# Mutating a nanobody against RecX

The target is the regulatory protein RecX from the Microgenomates group.

Target sequence: MNSTHELLLVDAYRLLSRRPQSEKELRTKFQQYGYKKKIEDLLDNINYVVEQLKKEEYIDDKKFADWYVSQRQDFRPRSKRRLTVELTQKGISDEIIEIALEGYNEELVLKKLIEKKKEGYSTEELINYLLGQGFPYDLIKTVL

Starting nanobody, numbered sequentially rather than by an antibody scheme: EVQLVESGGGLVQAGGSLRLSCVASGITSLSGRMAWYRQPPGNERDWVATILKDFIYYADSVKGRFTVSRDNAKNTLYLQMNSLEPEDTATYYCWDFFLNIWGQGTLVTVSS

The two are predicted to dock like this:
């Protein structure tokens, strides 16, 4: 393992210490870091380090997606539509996203969000807000 | 099957110390990546510290006051908390990344 691989690994471990990272997130951060440091053969070095992290299971997009969905349940309620967009942006495949959302209770999440927002909104304003957050109209009508 | 059980929480005065334990059962050795999180009353779970391979990382708010260690013979992860402040009041959880499991938590209350 050369000194460039060691630099990337040390940075990866620092990022991974705070929370899971998707493969795309990590590659993006490595590209930015390596560009600033003018690392030669950057793509090859990134590929090597990422493959080592995958072999050691320190990055795993399936585990990332499961973690991501579970964290959104209590902190920032999201519609399934919004979660799909966010996970796609993180580089998670459609198949993994579908599996990660199988047990997601969107109705419960919607009720939590309504409780947070209902004061200060008319019913029409609340419906428009919830539609803008990606909740299906039929579900909104069921809960309200 | 595999369980994490935290203990060592309690009531302590500001400036005091506590040592939390996280005992892993149902496995032969501790995972190479484990963390401590805490959830203050009415708030979200916050990251506190992580042990990853031979490296230990701390949140800025606890750096210098908290120390993570482990005893592989006892399958136990420790969090030594010194110079405790009222804002350290929370339920503390240990988390195993590879198994994606949490313990039940242990409450720490720091009074002024």
């Amino acid at each position: 393992m050369n000194s460039t691989h060691e630099l990337l690994l040390v940075d990866a471990y620092r990022l991974l210490s705070r929370r899971p990272q998707s493969e795309k997130e990590l590659r993006t951060k490595f590209q930015q870091y390596g560009y600033k440091k003018k690392i030669e053969d950057l793509l090859d070095n990134i590929n090597y380090v990422v493959e080592q992290l995958k072999k050691e299971e320190y990055i795993d997009d399936k585990k990332f997606a499961d973690w991501y969905v579970s964290q959104r349940q209590d902190f920032r309620p999201r519609s399934k539509r919004r979660l799909t967009v966010e996970l796609t942006q993180k580089g998670i495949s459609d198949e993994i996203i579908e599996i990660a959302l199988e047990g997601y209770n969107e109705e419960l999440v919607l009720k939590k969000l309504i409780e947070k927002k209902k004061e200060g909104y008319s019913t029409e304003e609340l419906i428009n807000y919830l539609l803008g957050q990606g909740f299906p109209y039929d579900l909104i009508k069921t809960v309200l | 099957e595999v369980q994490l059980v935290e203990s060592g929480g309690g009531l302590v005065q500001a400036g005091g110390s506590l040592r939390l334990s996280c005992v892993a059962s149902g496995i032969t050795s501790l995972s190479g990546r484990m963390a401590w999180y805490r959830q203050p009353p009415g708030n979200e779970r916050d990251w506190v510290a992580t042990i990853l391979k031979d490296f230990i990382y701390y949140a800025d708010s606890v750096k210098g006051r908290f120390t993570v260690s482990r005893d592989n013979a006892k399958n136990t992860l420790y969090l030594q908390m010194n110079s405790l402040e009222p804002e350290d009041t929370a339920t503390y959880y240990c988390w195993d990344f590879f198994l994606n499991i949490w313990g039940q938590g242990t409450l720490v209350t720091v009074s002024s």

All structures and binding effects here are predicted by computation, and none is measured in an experiment.

1. What happens with leucine in place of the binder's Tyr57, a CDR2 residue that rests against target Tyr13, Arg14 and Ser17? Predicted affinity falls, and the starting design remains the running best. The mutant cannot be placed reliably on the target, so its contacts are unknown. A purely hydrophobic side chain may suit this partly polar stretch of helix poorly.

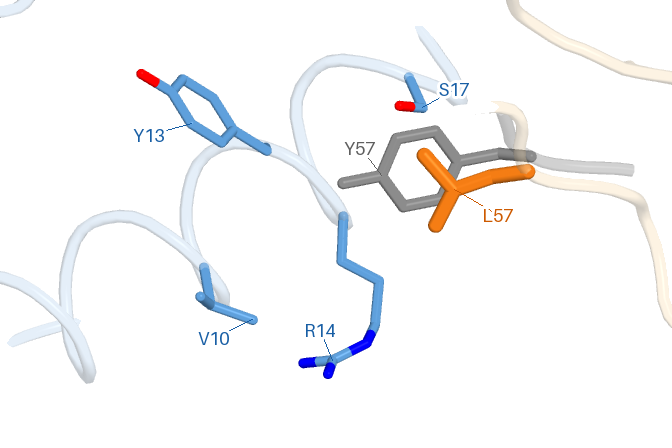
Leucine in place of Tyr57, with the old side chain gray, the new one orange, and target Val10, Tyr13, Arg14 and Ser17 blue. Each close-up shows one of several predicted models, with close polar atoms joined by dashes; a bond that most other predictions lack is treated as absent in the text.

2. How does the binder fare with threonine in place of Phe55 and alanine in place of Phe98? Phe55, in CDR2, touches target Tyr13, while Phe98, in CDR3, lies against target Glu57 and Tyr58 and hydrogen-bonds through its backbone to Lys63. Predicted affinity rises, and both mutations are kept. Thr55 makes no lasting contact, and Ala98 retains only the backbone bond. Neither ring seems essential, but the contacts do not explain the gain.

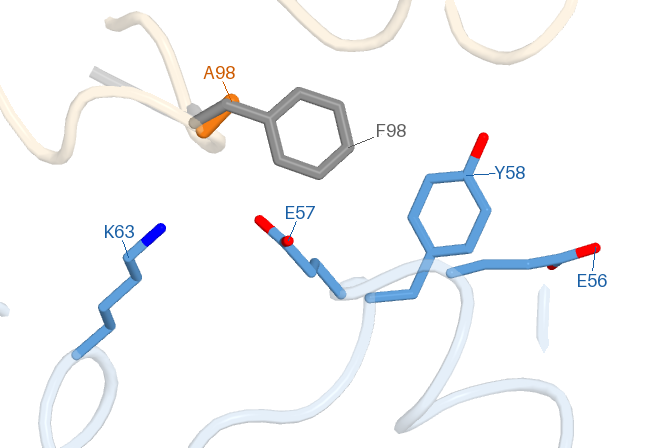
Alanine in place of Phe98, beside target Glu56, Glu57, Tyr58 and Lys63.

3. What follows from serine in place of Thr50 and lysine in place of Asn100? Thr50, in CDR2, touches target Ser17 and hydrogen-bonds to its backbone; Asn100, in CDR3, grazes target Lys63, Asp66 and Trp67. Predicted affinity is lower, so neither is kept. Ser50 preserves threonine's contacts, though binder Trp47 loses hold of target Ser17. Lys100 meets target Lys63 and forms a salt bridge with Asp66, but repulsion from nearby Lys62 may offset that attraction. Either mutation could be responsible.

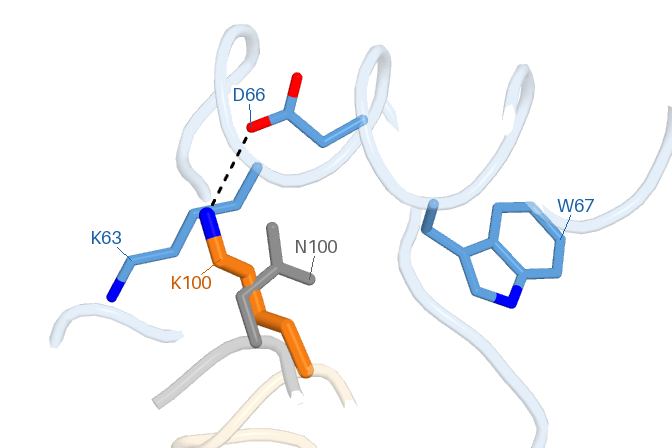
Lysine in place of Asn100, near target Lys63, Asp66 and Trp67.

4. What about valine in place of Tyr57, which now touches target Ser17, with alanine in place of Trp95, a CDR3 residue lying against target Trp67? Predicted affinity falls sharply, and the running best stands. No dependable binding arrangement emerges. Losing the broad contact between the tryptophans is a plausible cause, but its effect cannot be separated from valine's.

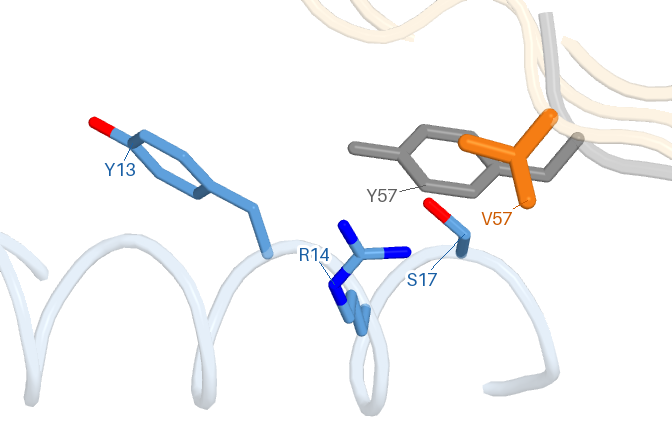
Valine in place of Tyr57, with target Tyr13, Arg14 and Ser17.

5. What does tyrosine do in place of Arg33, a CDR1 residue that lies against target Leu16 and Tyr58 and hydrogen-bonds to their backbones? Predicted affinity is higher, making this mutant the running best. Tyr33 touches the same residues and bonds to the backbone of target Leu16 and Arg19. Binder Phe97 shifts from target Arg19 to Tyr58 and Ile59, and binder Gln39 reaches target Phe75. A rigid ring probably fits this hydrophobic patch better, while its hydroxyl still supplies hydrogen bonding.

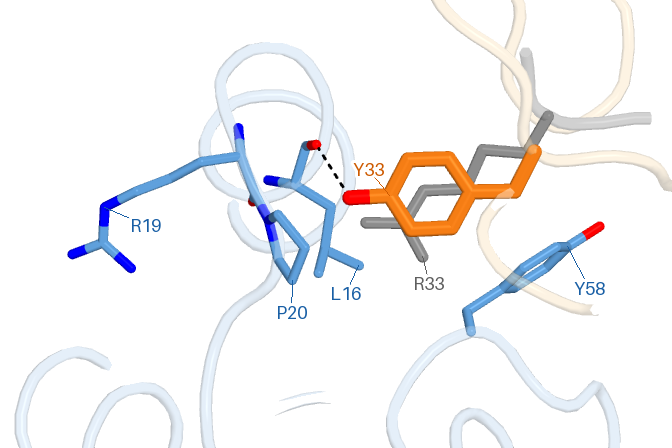
Tyrosine in place of Arg33, among target Leu16, Arg19, Pro20 and Tyr58.

6. How does aspartate fare in place of Asn100, which now rests on target Lys63? Predicted affinity is much lower, and asparagine stays. Asp100 puts a negative charge near target Asp66, and binder Phe97 loses contact with target Asp60. Because aspartate and asparagine have nearly the same shape, charge repulsion is the likely reason.

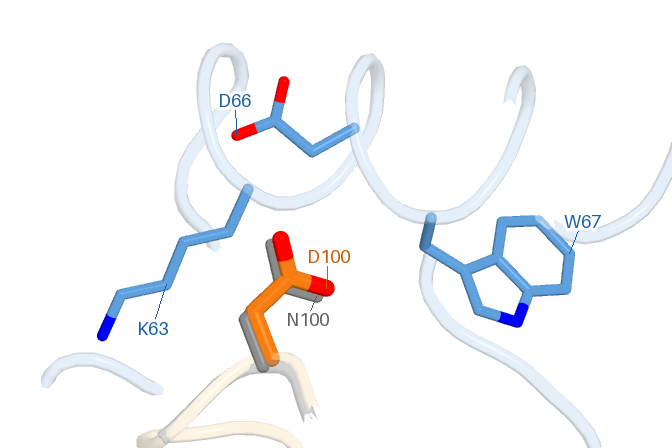
Aspartate in place of Asn100, beside target Lys63, Asp66 and Trp67.

7. What comes of isoleucine in place of Gly32, a CDR1 residue that brushes target Tyr58, and tyrosine in place of Asn100, which touches target Lys63? Predicted affinity falls steeply, and both are dropped. Ile32 still hardly reaches the target, while Tyr100 spreads over target Pro20, Lys63 and Trp67. Binder Tyr33 loses its bond to target Arg19, and binder Phe97 leaves target Tyr58 and Ile59. Added bulk from either mutation may displace these neighbours.

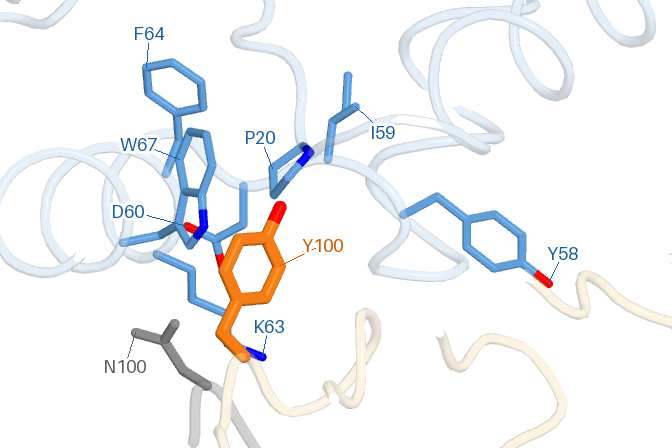
Tyrosine in place of Asn100, with target residues including Pro20, Tyr58, Lys63 and Trp67.

8. What is the effect of valine in place of Leu52, a CDR2 residue set against target Tyr13 and Tyr58? Predicted affinity is about the same, and the running best keeps leucine. Val52 reaches both tyrosines, while binder Tyr57 picks up target Arg14 and binder Ala98 picks up target Glu57. A smaller hydrophobic side chain apparently serves the same purpose.

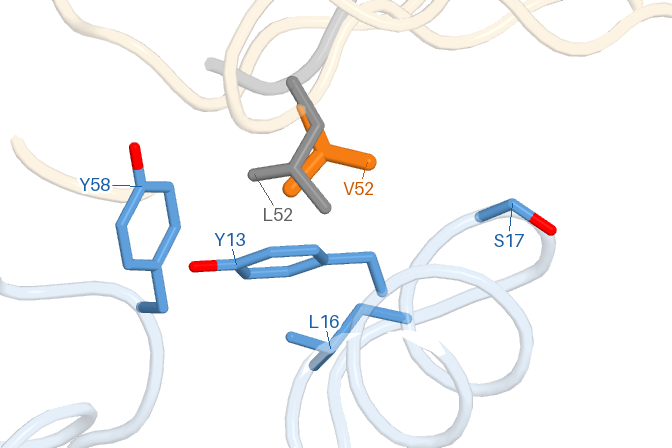
Valine in place of Leu52, near target Tyr13, Leu16, Ser17 and Tyr58.

9. What happens with asparagine in place of Tyr57, which currently contacts target Tyr13 and Ser17? Predicted affinity rises, and the mutation is carried forward. Asn57 gives up Tyr13 but stays against Ser17 and hydrogen-bonds to it. Binder Tyr37 switches its hydrogen bond from the backbone of target Arg18 to Trp67, binder Tyr33 loses its bond to target Arg19, and binder Arg45 leaves target Phe75. The short amide seems well matched to the serine, though the wider rearrangement may also contribute.

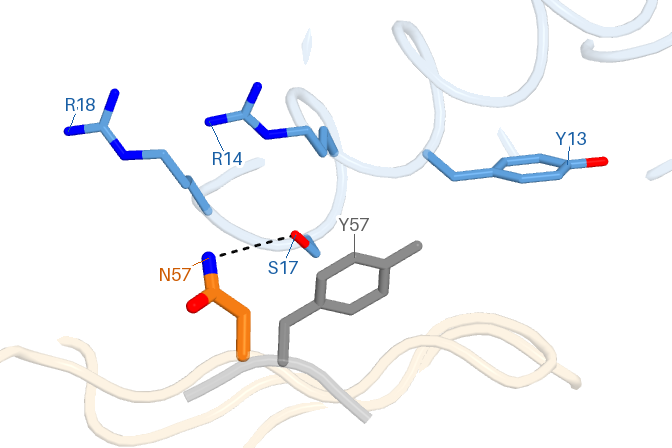
Asparagine in place of Tyr57, facing target Tyr13, Arg14, Ser17 and Arg18.

10. How does asparagine do in place of Gly32, which only skims target Tyr58? This mutant has lower predicted affinity and is set aside. Asn32 makes the same marginal contact, so the contacts offer no explanation.

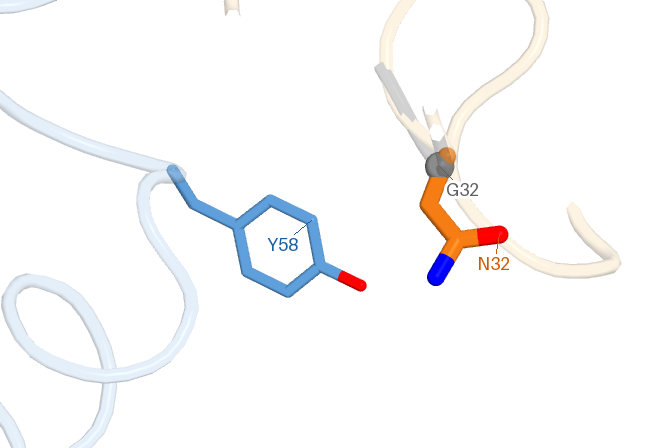
Asparagine in place of Gly32, next to target Tyr58.

11. What about glutamine in place of Asn57, which touches and hydrogen-bonds to target Ser17? Predicted affinity falls, so asparagine remains. Gln57 keeps the contact without the bond. Binder Tyr37 also loses its bond to target Trp67, although binder Arg45 regains target Phe75. The extra methylene probably carries the amide out of position for bonding to the serine.

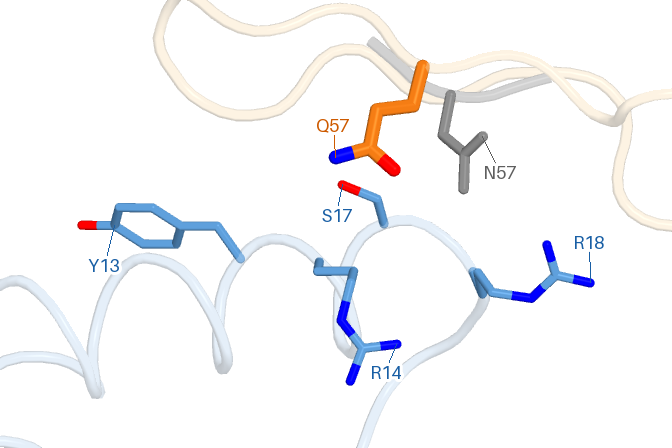
Glutamine in place of Asn57, with target Tyr13, Arg14, Ser17 and Arg18.

12. What results from leucine in place of Gly32 and isoleucine in place of Leu52? Gly32 grazes target Tyr58, and Leu52 nestles against target Tyr13, Leu16 and Tyr58. Predicted affinity is lower, and neither is retained. The new residues keep the old contacts, but others shift: binder Tyr37 trades target Trp67 for the Arg18 backbone, and binder Lys53 no longer rests on target Tyr13. Altered side-chain shapes may seat the binder less favorably, with neither mutation singled out.

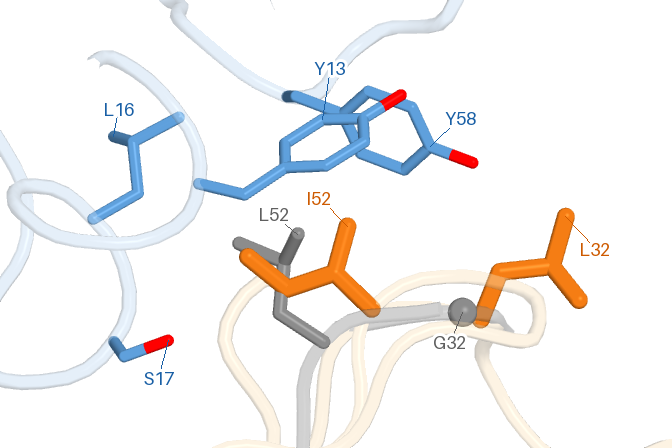
Isoleucine in place of Leu52 and leucine in place of Gly32, near target Tyr13, Leu16, Ser17 and Tyr58.

13. How does the binder respond to valine in place of Tyr33 and tyrosine in place of Asn57? Tyr33 lies on target Leu16 and Tyr58 and bonds to the Leu16 backbone, while Asn57 bonds to target Ser17. Predicted affinity is far lower, and the running best is unchanged. The mutant has no reliable placement. Since an earlier running best carries Tyr57 and differs only at position 33, valine is the likelier cause, presumably because it lacks tyrosine's reach and hydroxyl.

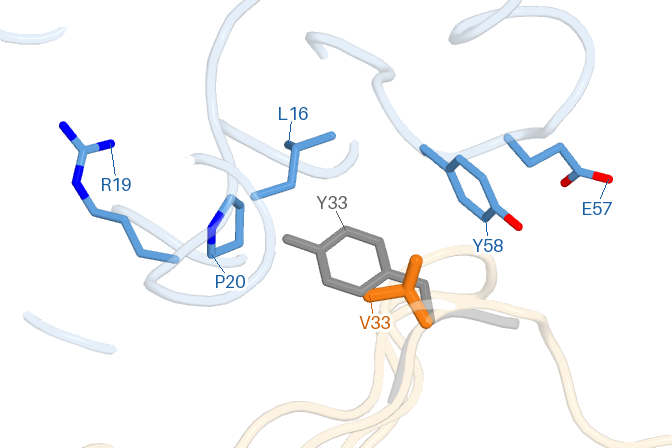
Valine in place of Tyr33, laid onto the earlier design's pose, with target Leu16, Arg19, Pro20, Glu57 and Tyr58.

14. What does tryptophan do in place of both Tyr33 and Phe97? Tyr33 contacts target Leu16 and Tyr58, and Phe97, in CDR3, sits among target Pro20, Glu57, Tyr58, Ile59, Asp60 and Lys63. A large fall in predicted affinity rules out the pair. Trp33 adds target Pro20 but loses the Leu16 backbone bond; Trp97 bonds to the backbone of target Glu57 but leaves Tyr58 and Ile59. Binder Tyr37 and Asn100 also lose their hydrogen bonds. One or both rings may be too large.

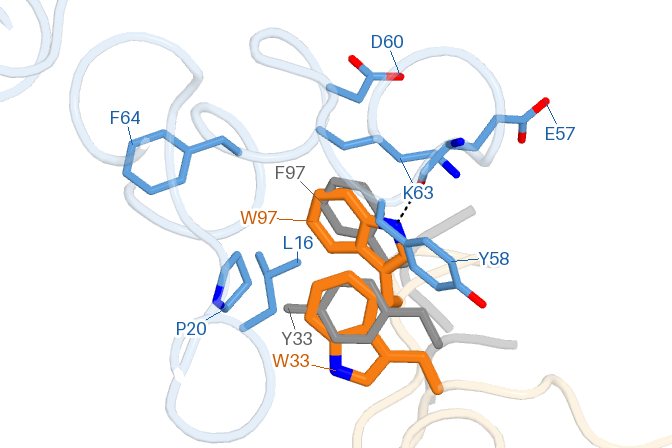
Tryptophan in place of Phe97 and Tyr33, with target residues including Leu16, Pro20, Glu57, Tyr58 and Lys63.

15. What follows from methionine in place of Leu52 and glutamate in place of Asn100? Leu52 touches target Tyr13, Leu16 and Tyr58, while Asn100 rests on target Lys63 and now hydrogen-bonds to Asp66. Predicted affinity falls a long way, and both are discarded. The modelled complex is too uncertain to show contacts. Repulsion from target Asp66 would fit the aspartate result at position 100, but methionine may contribute too.

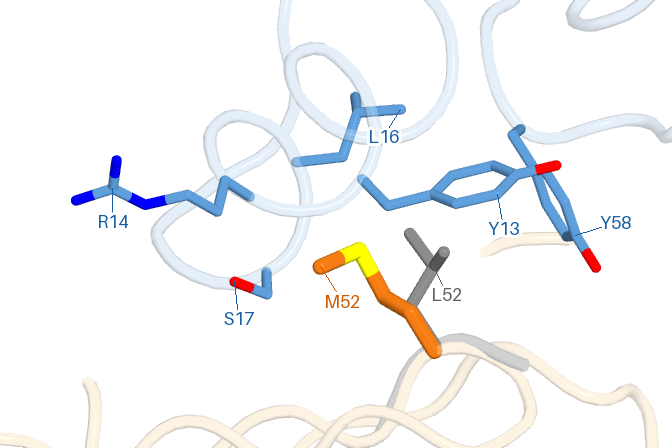
Methionine in place of Leu52, laid onto the earlier design's pose, with target Tyr13, Arg14, Leu16, Ser17 and Tyr58.

16. What about arginine in place of Tyr33, which bonds to the backbone of target Leu16, with aspartate in place of Asn57, which bonds to target Ser17? Predicted affinity is much lower, and neither is adopted. Where this mutant sits on the target is unresolved. Arginine reverses an earlier gain, and aspartate's side chain cannot donate a hydrogen bond as asparagine's does, so both may carry a cost.

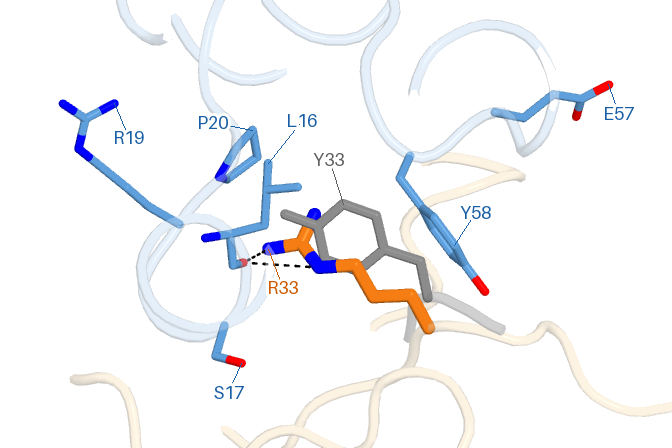
Arginine in place of Tyr33, with target residues including Leu16, Ser17, Arg19 and Tyr58.

17. What comes of asparagine in place of Gly32 and lysine in place of Ala98? Gly32 brushes target Tyr58, while Ala98 touches target Glu57 and bonds through its backbone to Lys63. Predicted affinity rises, and both join the running best. Asn32 now rests on target Tyr58 and hydrogen-bonds to it. Lys98 keeps alanine's contacts, adds target Tyr58 and bonds to the Glu56 backbone, and its charge probably suits this acidic patch. Because Asn32 alone lowers predicted affinity, lysine appears to make the difference, directly or by helping asparagine engage.

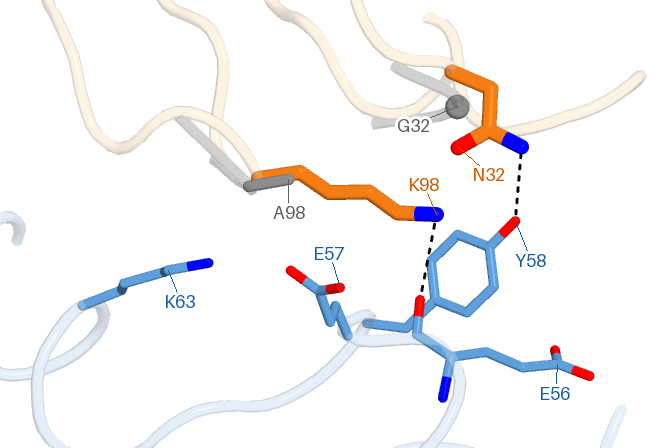
Lysine in place of Ala98 and asparagine in place of Gly32, beside target Glu56, Glu57, Tyr58 and Lys63.

18. What happens with alanine in place of Lys98, which engages target Glu56, Glu57, Tyr58 and Lys63, and glycine in place of Asn100, which engages target Lys63 and Asp66? Predicted affinity falls sharply, and the running best stands. Ala98 keeps only its backbone bond to Lys63, and Gly100 has no stable contact. Binder Asn32, Tyr37 and Lys53 lose hydrogen bonds as well. Trimming both side chains may loosen CDR3 and unsettle the wider interface, though each mutation's share is unknown.

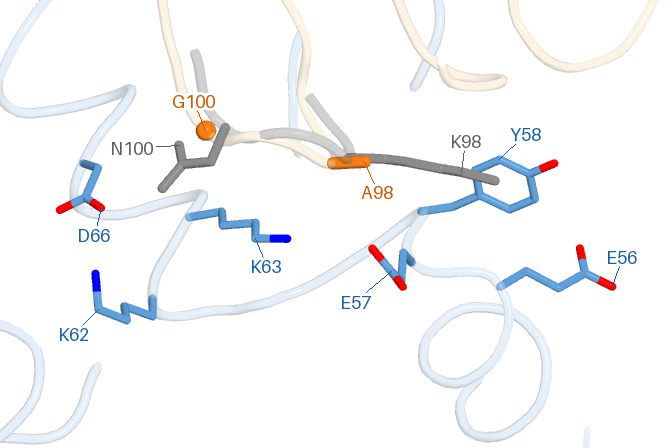
Alanine in place of Lys98 and glycine in place of Asn100, with target residues including Glu56, Tyr58, Lys63 and Asp66.

The best design overall is mutant 17, whose predicted affinity is far higher than the starting nanobody's and whose interface is modelled with confidence. It differs from the start by Asn32, Tyr33, Thr55, Asn57 and Lys98.

Final sequence: EVQLVESGGGLVQAGGSLRLSCVASGITSLSNYMAWYRQPPGNERDWVATILKDTINYADSVKGRFTVSRDNAKNTLYLQMNSLEPEDTATYYCWDFKLNIWGQGTLVTVSS

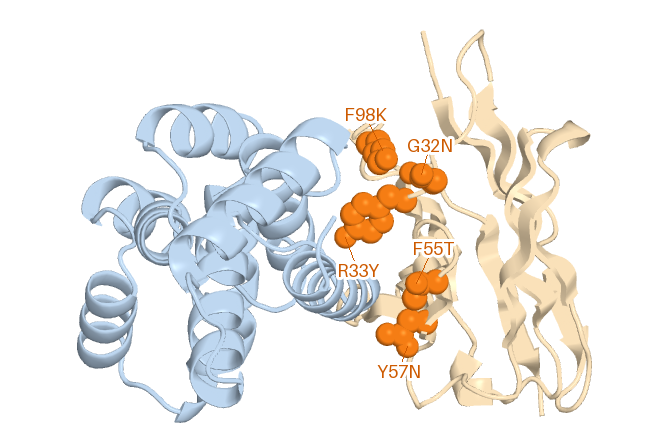
The whole final complex, with the target pale blue, the binder pale orange and side chains that differ from the start as orange spheres.

The predictions favor a binder that covers target Leu16, Pro20, Tyr58 and Trp67 with closely fitting aromatic and hydrophobic side chains. Binder Tyr33 supplies both a ring and a bond to the target's backbone, Trp95 and Phe97 meet target Pro20, and position 52 accepts leucine or valine.

Around this core, they favor polar groups of the appropriate length and charge: a short amide at binder position 57 for target Ser17, neutral asparagine at 100 for target Lys63 and Asp66, and lysine at 98 beside target Glu56 and Glu57. Binder Asn32 is favored only in company with Lys98. Binder Thr50 and Lys53 add hydrogen bonds, while framework Tyr37, Gln39 and Glu44 reach target Trp67, Asp74 and Arg76 respectively, although none of these is tested alone.

The predictions disfavor leucine or glutamine at binder position 57 and a negative charge at 100. Less certainly, because the mutations come in pairs, they also disfavor bulky hydrophobic residues at 32, valine at 33, tryptophans at 33 and 97, alanine at 95, and lysine, tyrosine or glycine at 100.